The target is an antibiotic biosynthesis monooxygenase from Cobetia, possibly a single domain of it: MIWVVATVTAKQGHGKDVFNELCAVAPTVREEDGCHAYHPCLDSERVASKDNEARPDTITVVEAWESHDALQAHRETEHMQRFRDNAGEWITDGDIRILSPAG

The starting binder is a nanobody, numbered sequentially along its chain: QVQLVESGGGLAKPGGSLRLSCVATGTLSLSDNVGWYRQAPGKDRELVAEIRFFGIKNYADSVKGRFTISRDDAKNAVYLQMSDLKSEDTAVYYCNIASKRYRGSTVERYDYWGQGTRVTVSS

In silico complex, binder last:
């Protein structure tokens, strides 16, 4: 099992648009073979401080996949292509961290 | 250190097709942007096509509908399928990989370039 943290940076003022598109696709992603978790997240407004100030145009997707092959298959799905078609104009930057959980 | 080797350039007639290939010596990261640029004689290097993080594709207006970029991560390869070639497509084509490395809150950006492959379109 692998965990994935994807950080998506939206064009200023478009964080909600990207978030909404991720939320729209998420139920379909959770039905994919080998998906154990798929959670689009916004920074919490309830826990705001100088050290954890909310970023309105940053979306964090926390994922768990059975294997690297399952993650690769996920990226090739038709519903993820539709997400890219719908939201790609609003996305300016991103990063993907693939994690091996301890224990 | 990433090294890029382009191939597939050559001479083509207007309306013809070519497929450019770029093979990297290291594993391509899913976070890397990969792309093709071109430089015609006497002109600045310009973006032709790219695949950004998350698979987002961008094309220069001049090549939309005629060129297709793809990547094959198993082969560490990036491709440019060129169709309906025009004399204006004559240039040296360069493969590019743009990588990011995070160091705390700082992002370091690295560009890797191939040596180029020449495409000539003439009647």
């Amino acid at each position: 099992m692998i965990w994935v943290v994807a950080t998506v940076t939206a064009k200023q003022g478009h964080g909600k648009d990207v978030f909404n598109e991720l939320c729209a696709v998420a139920p379909t992603v959770r039905e994919e073979d080998g998906c154990h978790a798929y959670h689009p997240c916004l920074d919490s407004e309830r826990v705001a401080s100088k050290d954890n100030e909310a970023r309105p145009d940053t979306i964090t997707v926390v994922e768990a996949w059975e294997s690297h092959d399952a993650l690769q298959a996920h990226r090739e799905t038709e519903h993820m292509q539709r997400f890219r078609d719908n939201a790609g104009e609003w996305i300016t930057d991103g990063d993907i961290r693939i994690l091996s959980p301890a224990g | 250190q990433v090294q890029l080797v382009e191939s597939g350039g050559g001479l083509a007639k207007p309306g013809g097709s070519l497929r450019l290939s770029c093979v990297a010596t290291g594993t391509l990261s899913l976070s890397d942007n990969v792309g093709w640029y071109r430089q015609a004689p006497g002109k600045d290097r310009e973006l032709v096509a790219e695949i950004r993080f998350f698979g987002i594709k961008n094309y220069a207006d001049s090549v939309k509908g005629r060129f297709t970029i793809s990547r094959d991560d198993a082969k560490n390869a990036v491709y440019l399928q060129m169709s309906d070639l025009k004399s204006e497509d004559t240039a040296v084509y360069y493969c590019n990989i743009a990588s990011k490395r995070y160091r705390g809150s700082t992002v370091e950006r690295y560009d890797y370039w191939g040596q180029g492959t020449r495409v000539t379109v003439s009647s």

All structures and binding effects described here are computed, and none has been measured.

What does Y102R do in the binder's CDR3 loop, where Tyr102 rests against the target's Asp95? Predicted binding is about the same as for the starting design, which remains the reference, the best design so far. The arginine only grazes Asp95, so the opposite charges seem to gain little from each other. Elsewhere in the binder, Gly55 gains a backbone hydrogen bond to the target's Arg84 and Ser31 loses its bond to Asp95.

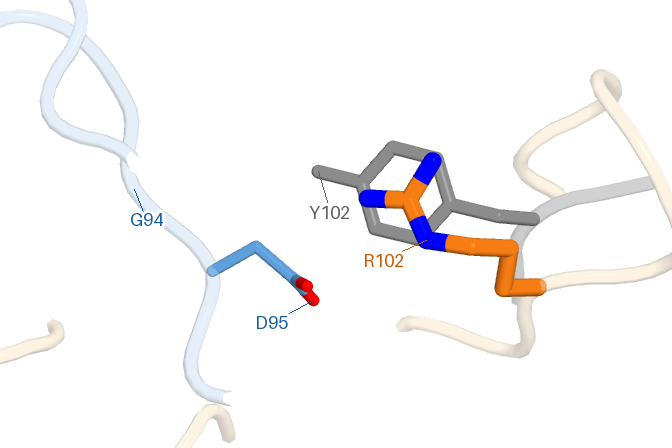
Y102R near the target's Gly94 and Asp95, with the old side chain in gray, the new one in orange and target residues in blue. Only one of the repeated predictions is pictured each time, with dashes for its possible hydrogen bonds; the text follows the consensus of the predictions, so the two can differ.

How does F53I fare in CDR2, where Phe53 lies along the target from Ile91 to Gly94? This candidate is expected to be a stronger binder and becomes the reference. Ile53 sits further along the target strand, against Gly94, Asp95 and Ile96, and the binder's Phe54 picks up Ile91, although Ser31 loses its hydrogen bond to Asp95. The compact, branched side chain probably fits this strand better and lets its neighbor settle in.

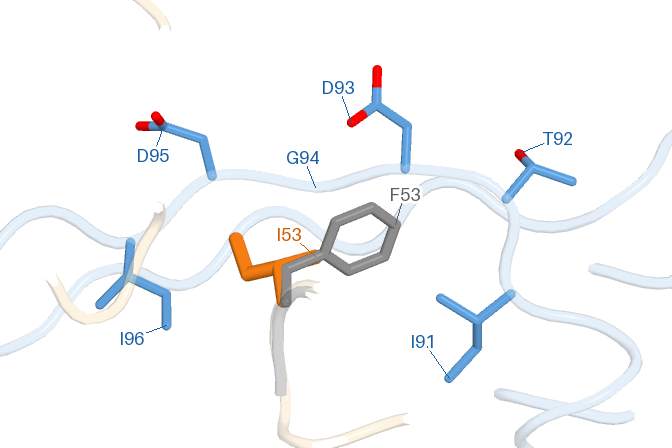
F53I beside the target's residues Ile91 through Ile96.

What happens with L30Q/K100T? In CDR1, Leu30 touches the target's Arg75 and Ile96, while in CDR3, Lys100 forms a salt bridge with Asp93 and a hydrogen bond to the Gly94 backbone. The pair is predicted to impair binding. Gln30 keeps only Arg75, Thr100 makes no lasting contact, and the binder's Tyr102 loses its bond to Asp95 and its packing on Arg97. A hydrophobic contact and a charge pair disappear together, so the cost cannot be assigned to either.

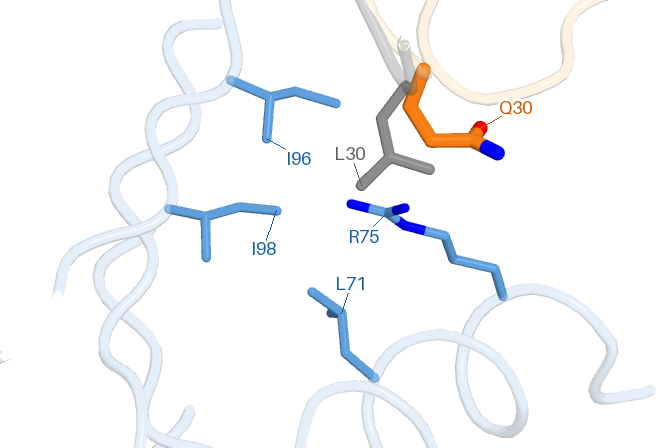
L30Q with the target's Leu71, Arg75, Ile96 and Ile98.

What about I53Y/G55P, both in CDR2? Ile53 lies on the target's Gly94, Asp95 and Ile96, and Gly55 just brushes Arg84. The predicted effect is neutral, and the reference stays. Tyr53 contacts Ala6, Gly94 and Ile96, Pro55 meets Arg75, and Ser31 regains its bond to Asp95. The binder's Phe54 trades Gly94 and Ile96 for Met80 and Phe83, so the loop appears to swap one fit for another of similar worth.

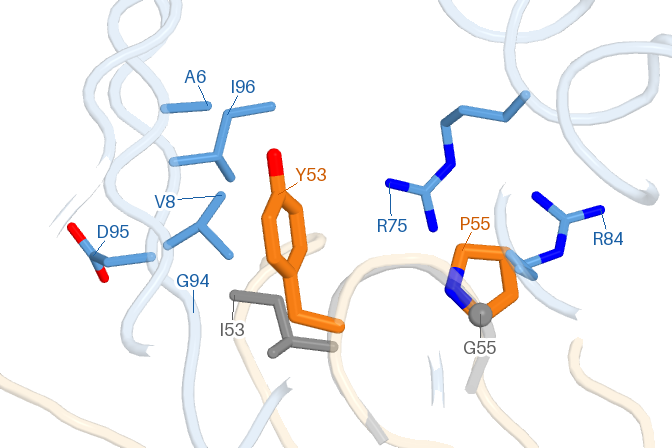
I53Y/G55P among target residues including Ala6, Arg75, Arg84 and Ile96.

How does I53L compare, exchanging the isoleucine on the target's Gly94, Asp95 and Ile96 for its isomer? It is expected to reduce affinity. Leu53 touches the same residues, so the contacts do not explain the difference. Isoleucine branches closer to the backbone, which may matter for the fit or the shape of the loop.

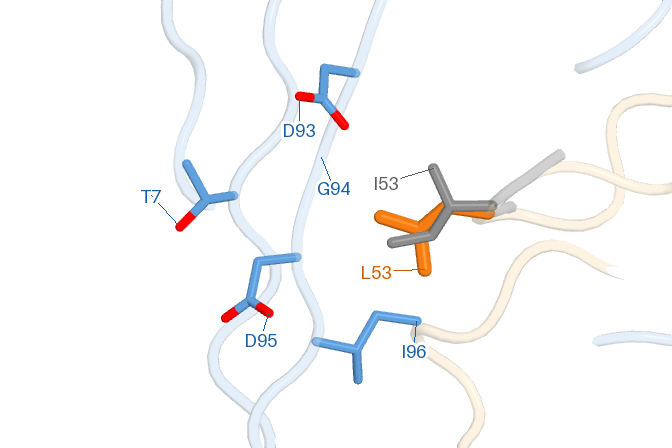
I53L beside the target's Gly94, Asp95 and Ile96.

What does a larger ring do in Y102W? In the reference, Tyr102 hydrogen-bonds to the target's Asp95 and lies against both Asp95 and Arg97. Affinity is expected to stay about level, and the mutation is not kept. Trp102 preserves the Asp95 interactions but leaves Arg97, and its extra surface apparently finds no use.

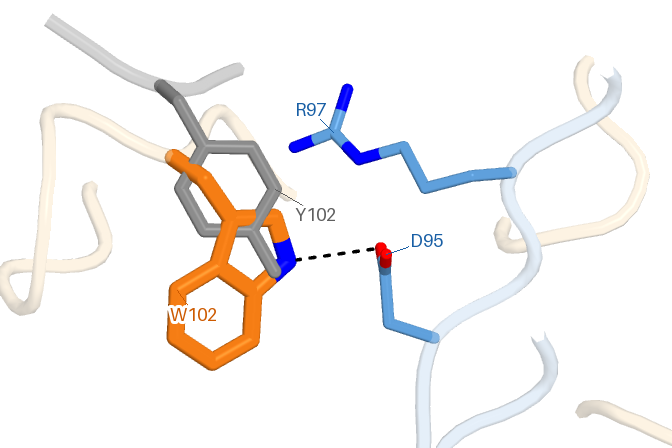
Y102W next to the target's Asp95 and Arg97.

What comes of adding a hydroxyl with F54Y? The binder's Phe54 nestles among the target's Val8, Ile91, Gly94 and Ile96, and its backbone hydrogen-bonds to Arg84. The candidate is expected to be a weaker binder. Tyr54 adds Ala6 and hydrogen bonds to the backbone of Thr7 and Asp95, but gives up Ile91, and the binder's Tyr102 loses its bond to Asp95. The new bonds may not repay the cost of taking a hydroxyl out of water and into a largely hydrophobic pocket.

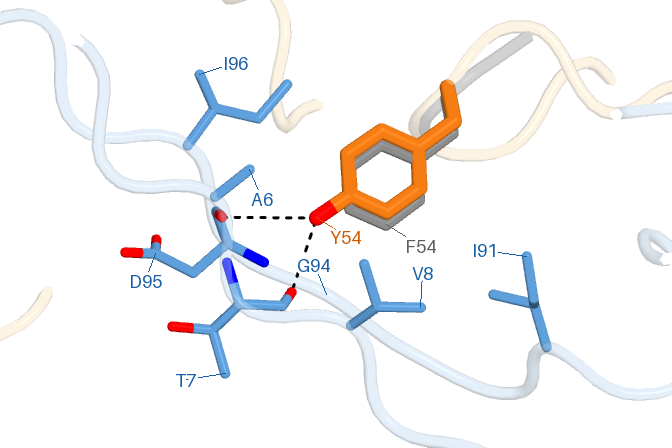
F54Y among the target's Ala6, Thr7, Val8, Ile91, Asp95 and Ile96.

And removing a hydroxyl with Y102F, where the tyrosine bonds to the target's Asp95 and touches Arg97? Predicted binding hardly moves, so tyrosine stays. Phe102 still rests on Asp95, without the hydrogen bond or the Arg97 contact, which suggests that neither contributes much.

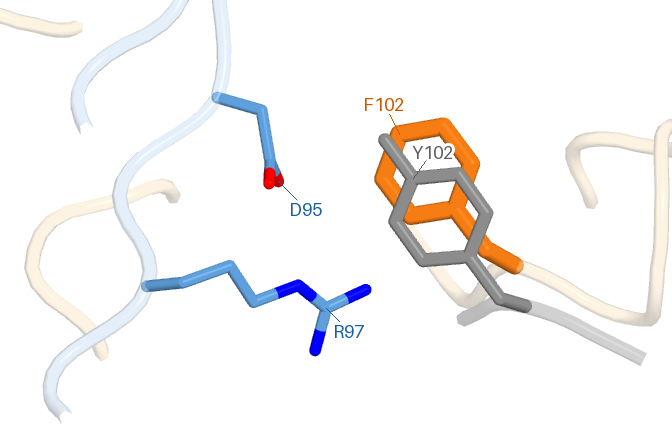
Y102F next to the target's Asp95 and Arg97.

What does K100I do by itself, replacing the lysine that holds the target's Asp93 and the Gly94 backbone? The predicted effect is negative. Ile100 finds no stable partner, and the binder's Arg109 also loses its salt bridge to Asp93. This acidic spot seems to call for a long, positively charged side chain, consistent with the earlier candidate carrying threonine here.

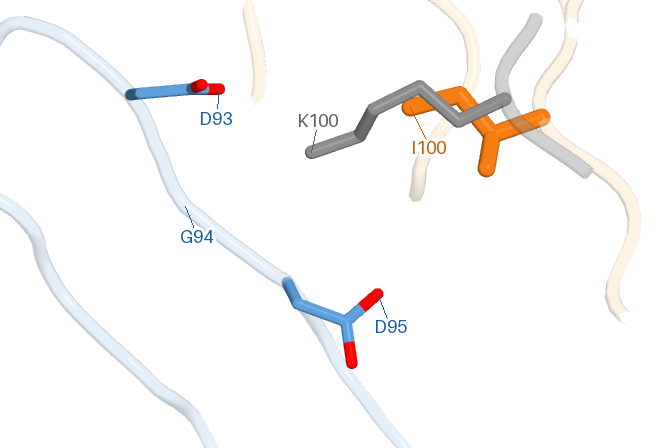
K100I near the target's Asp93, Gly94 and Asp95.

How does G55L/Y102R turn out? Gly55 is only just in reach of the target's Arg84, while Tyr102 engages Asp95 and Arg97. The combination is predicted to improve binding, and both mutations enter the reference. Leu55 lies against Arg75 and Arg84, whose long side chains offer some nonpolar surface, while Arg102 sits near the like charge of Arg97. Since Y102R was neutral earlier, leucine is the likelier source of the gain, but it is not tested alone.

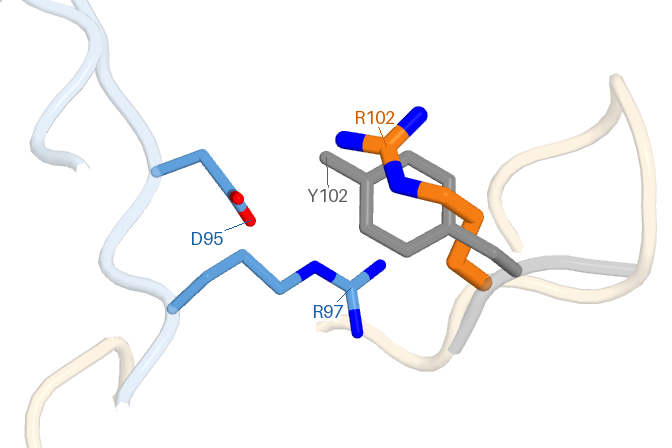
Y102R, one of this candidate's mutations, with the target's Asp95 and Arg97.

What about K57I, at a CDR2 lysine with no lasting hold on the target? Expected affinity is essentially unchanged, and the reference stands. Ile57 makes no steady contact either, which probably explains the indifference. The binder's Arg52 loses a hydrogen bond to the target's Gly88 backbone and Phe54 loses its bond to Arg84, at no evident cost.

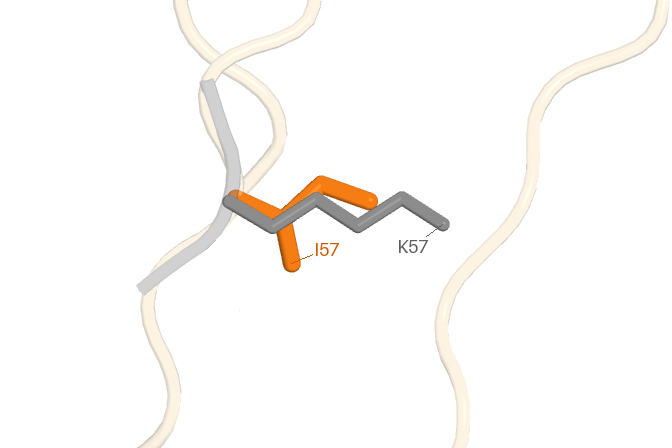
K57I, with no target residue close enough to be drawn.

How does F54Y behave with Leu55 next door, while Phe54 still sits among the target's Val8, Ile91, Gly94 and Ile96? It is again predicted to impair binding. Tyr54 reaches Ala6 and the backbone of Thr7 and Asp95 as before, but loses Ile91 and now also the backbone bond to Arg84. The repeat supports the idea that this pocket prefers a nonpolar ring.

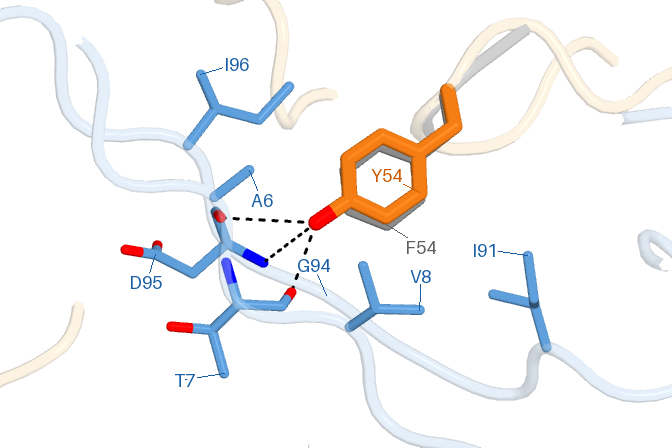
F54Y in the new reference, with the target's Ala6, Thr7, Val8, Ile91, Asp95 and Ile96.

What happens when L55D puts a negative charge where leucine leans on the target's Arg75 and Arg84? The mutation is expected to enhance affinity and joins the reference. Asp55 forms salt bridges with both arginines while still packing against Arg84. Matching their charge seems to be worth more than covering them, even though the binder's Arg52 loses its bond to Gly88 and its framework Arg71 now lies near the like-charged Arg75.

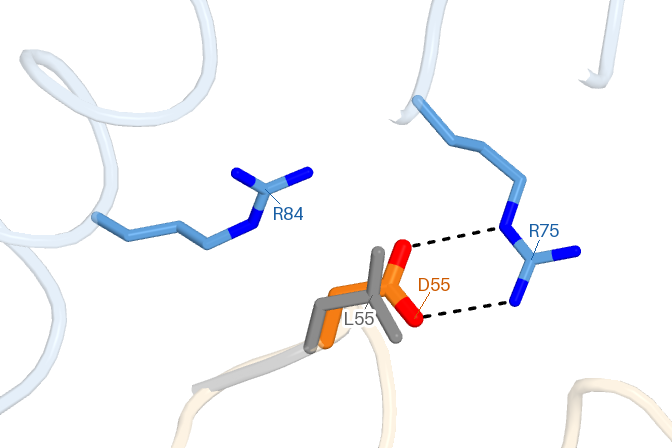
L55D with the target's Arg75 and Arg84.

What is the effect of R52K/F54R in CDR2? Arg52 now hydrogen-bonds to the target's Ile91 backbone, and Phe54 occupies the pocket around Val8, Ile91 and Ile96. The candidate is expected to be a much weaker binder. Lys52 scarcely reaches Ile91, and Arg54 keeps only Val8 while forming a salt bridge with Glu63. New contacts from the binder's Ser31 to Asp95 and Ile53 to Asp93 do not compensate. Placing a charge in a hydrophobic pocket is a plausible cause, though the lysine may share the blame.

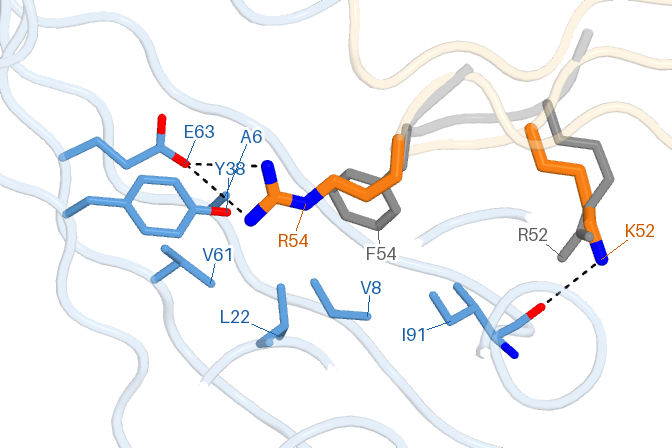
R52K/F54R among target residues including Val8, Glu63 and Ile91.

How does I56H fare, at a CDR2 isoleucine that covers the target's Gly88 and Ile91? It is expected to reduce affinity. His56 keeps Gly88 but exchanges Ile91 for Arg84. The more polar ring is probably a poor substitute for one aliphatic side chain packed against another.

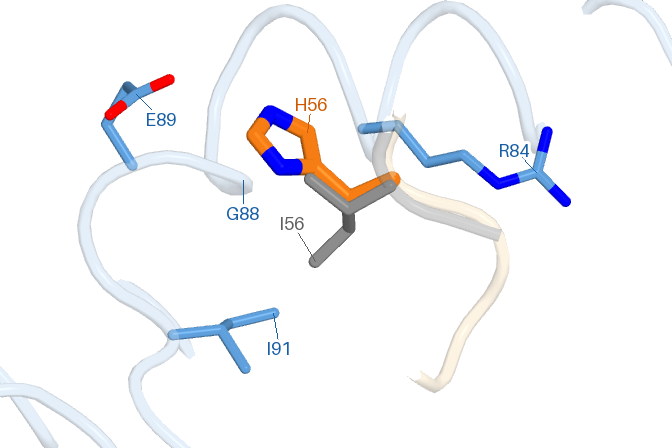
I56H with the target's Arg84, Gly88, Glu89 and Ile91.

What does R52H do to the arginine that bonds to the target's Ile91 backbone? Here the predicted effect is negative. His52 has no persistent contact with the target, likely because it is too short to make that bond. Lysine also failed to make it, so arginine's combination of reach and hydrogen-bonding groups may be what counts.

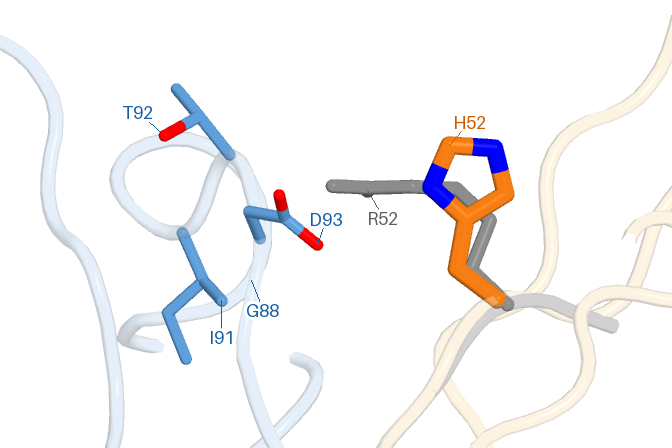
R52H near the target's Gly88, Ile91, Thr92 and Asp93.

What follows from L30Y/F54A, which enlarges one side chain and shrinks another? Leu30 now rests on the target's Ile96 and Ile98, and Phe54 sits in its pocket between Val8, Ile91 and Ile96. Together the mutations are predicted to impair binding severely. Tyr30 adds the target's Leu71 and Arg75, and the binder's Ser31 and Ile53 gain Asp95 and Asp93 respectively, but Ala54 only skims Arg84 and Ile91. The vacated pocket is the likeliest cause, although the tyrosine's own effect is not isolated.

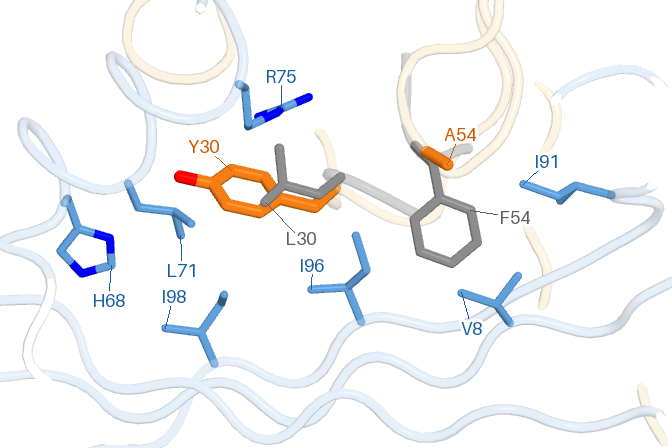
L30Y/F54A among target residues including Val8, Leu71, Arg75, Ile91, Ile96 and Ile98.

What about S31N in CDR1, where the serine hydrogen-bonds to the backbone of the target's Ile96? This candidate is expected to be a stronger binder and becomes the reference. Asn31 keeps the hydrogen bond and also packs against Ile96. The slightly larger polar side chain probably closes a gap along the strand while still satisfying its backbone.

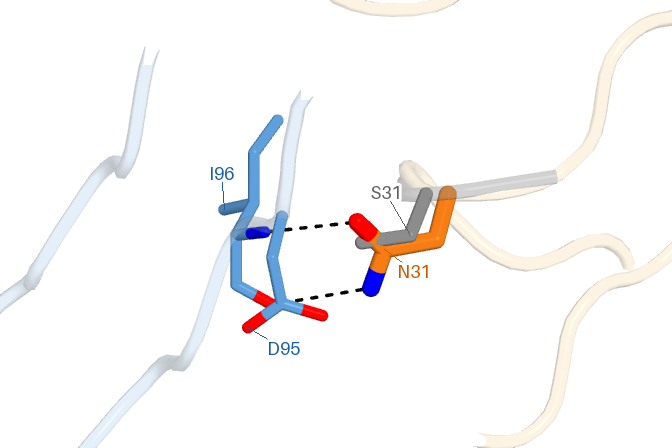
S31N beside the target's Asp95 and Ile96.

That candidate is the best overall, differing from the start by S31N/F53I/G55D/Y102R: QVQLVESGGGLAKPGGSLRLSCVATGTLSLNDNVGWYRQAPGKDRELVAEIRIFDIKNYADSVKGRFTISRDDAKNAVYLQMSDLKSEDTAVYYCNIASKRRRGSTVERYDYWGQGTRVTVSS

Its predicted binding is far better than that of the starting design, and the interface is modelled with confidence. In this model, the binder's Arg102 forms a salt bridge with the target's Asp95, and its framework Asp73 forms one with Arg75.

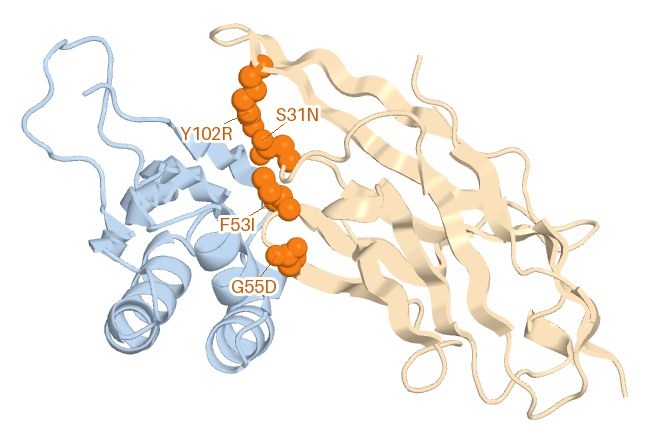
The final complex, with the target in pale blue, the binder in pale orange and the side chains that differ from the start as orange spheres.

For this target, the predictions favor a binder with a hydrophobic center in CDR2. Phenylalanine at position 54 fills the pocket formed by the target's Val8, Ile91, Gly94 and Ile96, with isoleucine at 53 along the strand and isoleucine at 56 over Ile91. Leucine at 30 extends the packing to Ile96 and Ile98, though it is never changed alone.

Around that center, they favor matched charges and hydrogen bonds to the target's backbone: aspartate at binder position 55 for Arg75 and Arg84, lysine at 100 for Asp93, arginine at 52 for Ile91, and asparagine at 31 for Ile96. Position 102 accepts aromatic rings or arginine, and position 57 appears to matter little. The changes to avoid are a polar, charged or tiny side chain at 54, leucine at 53, histidine at 52 or 56, and loss of the positive charge at 100.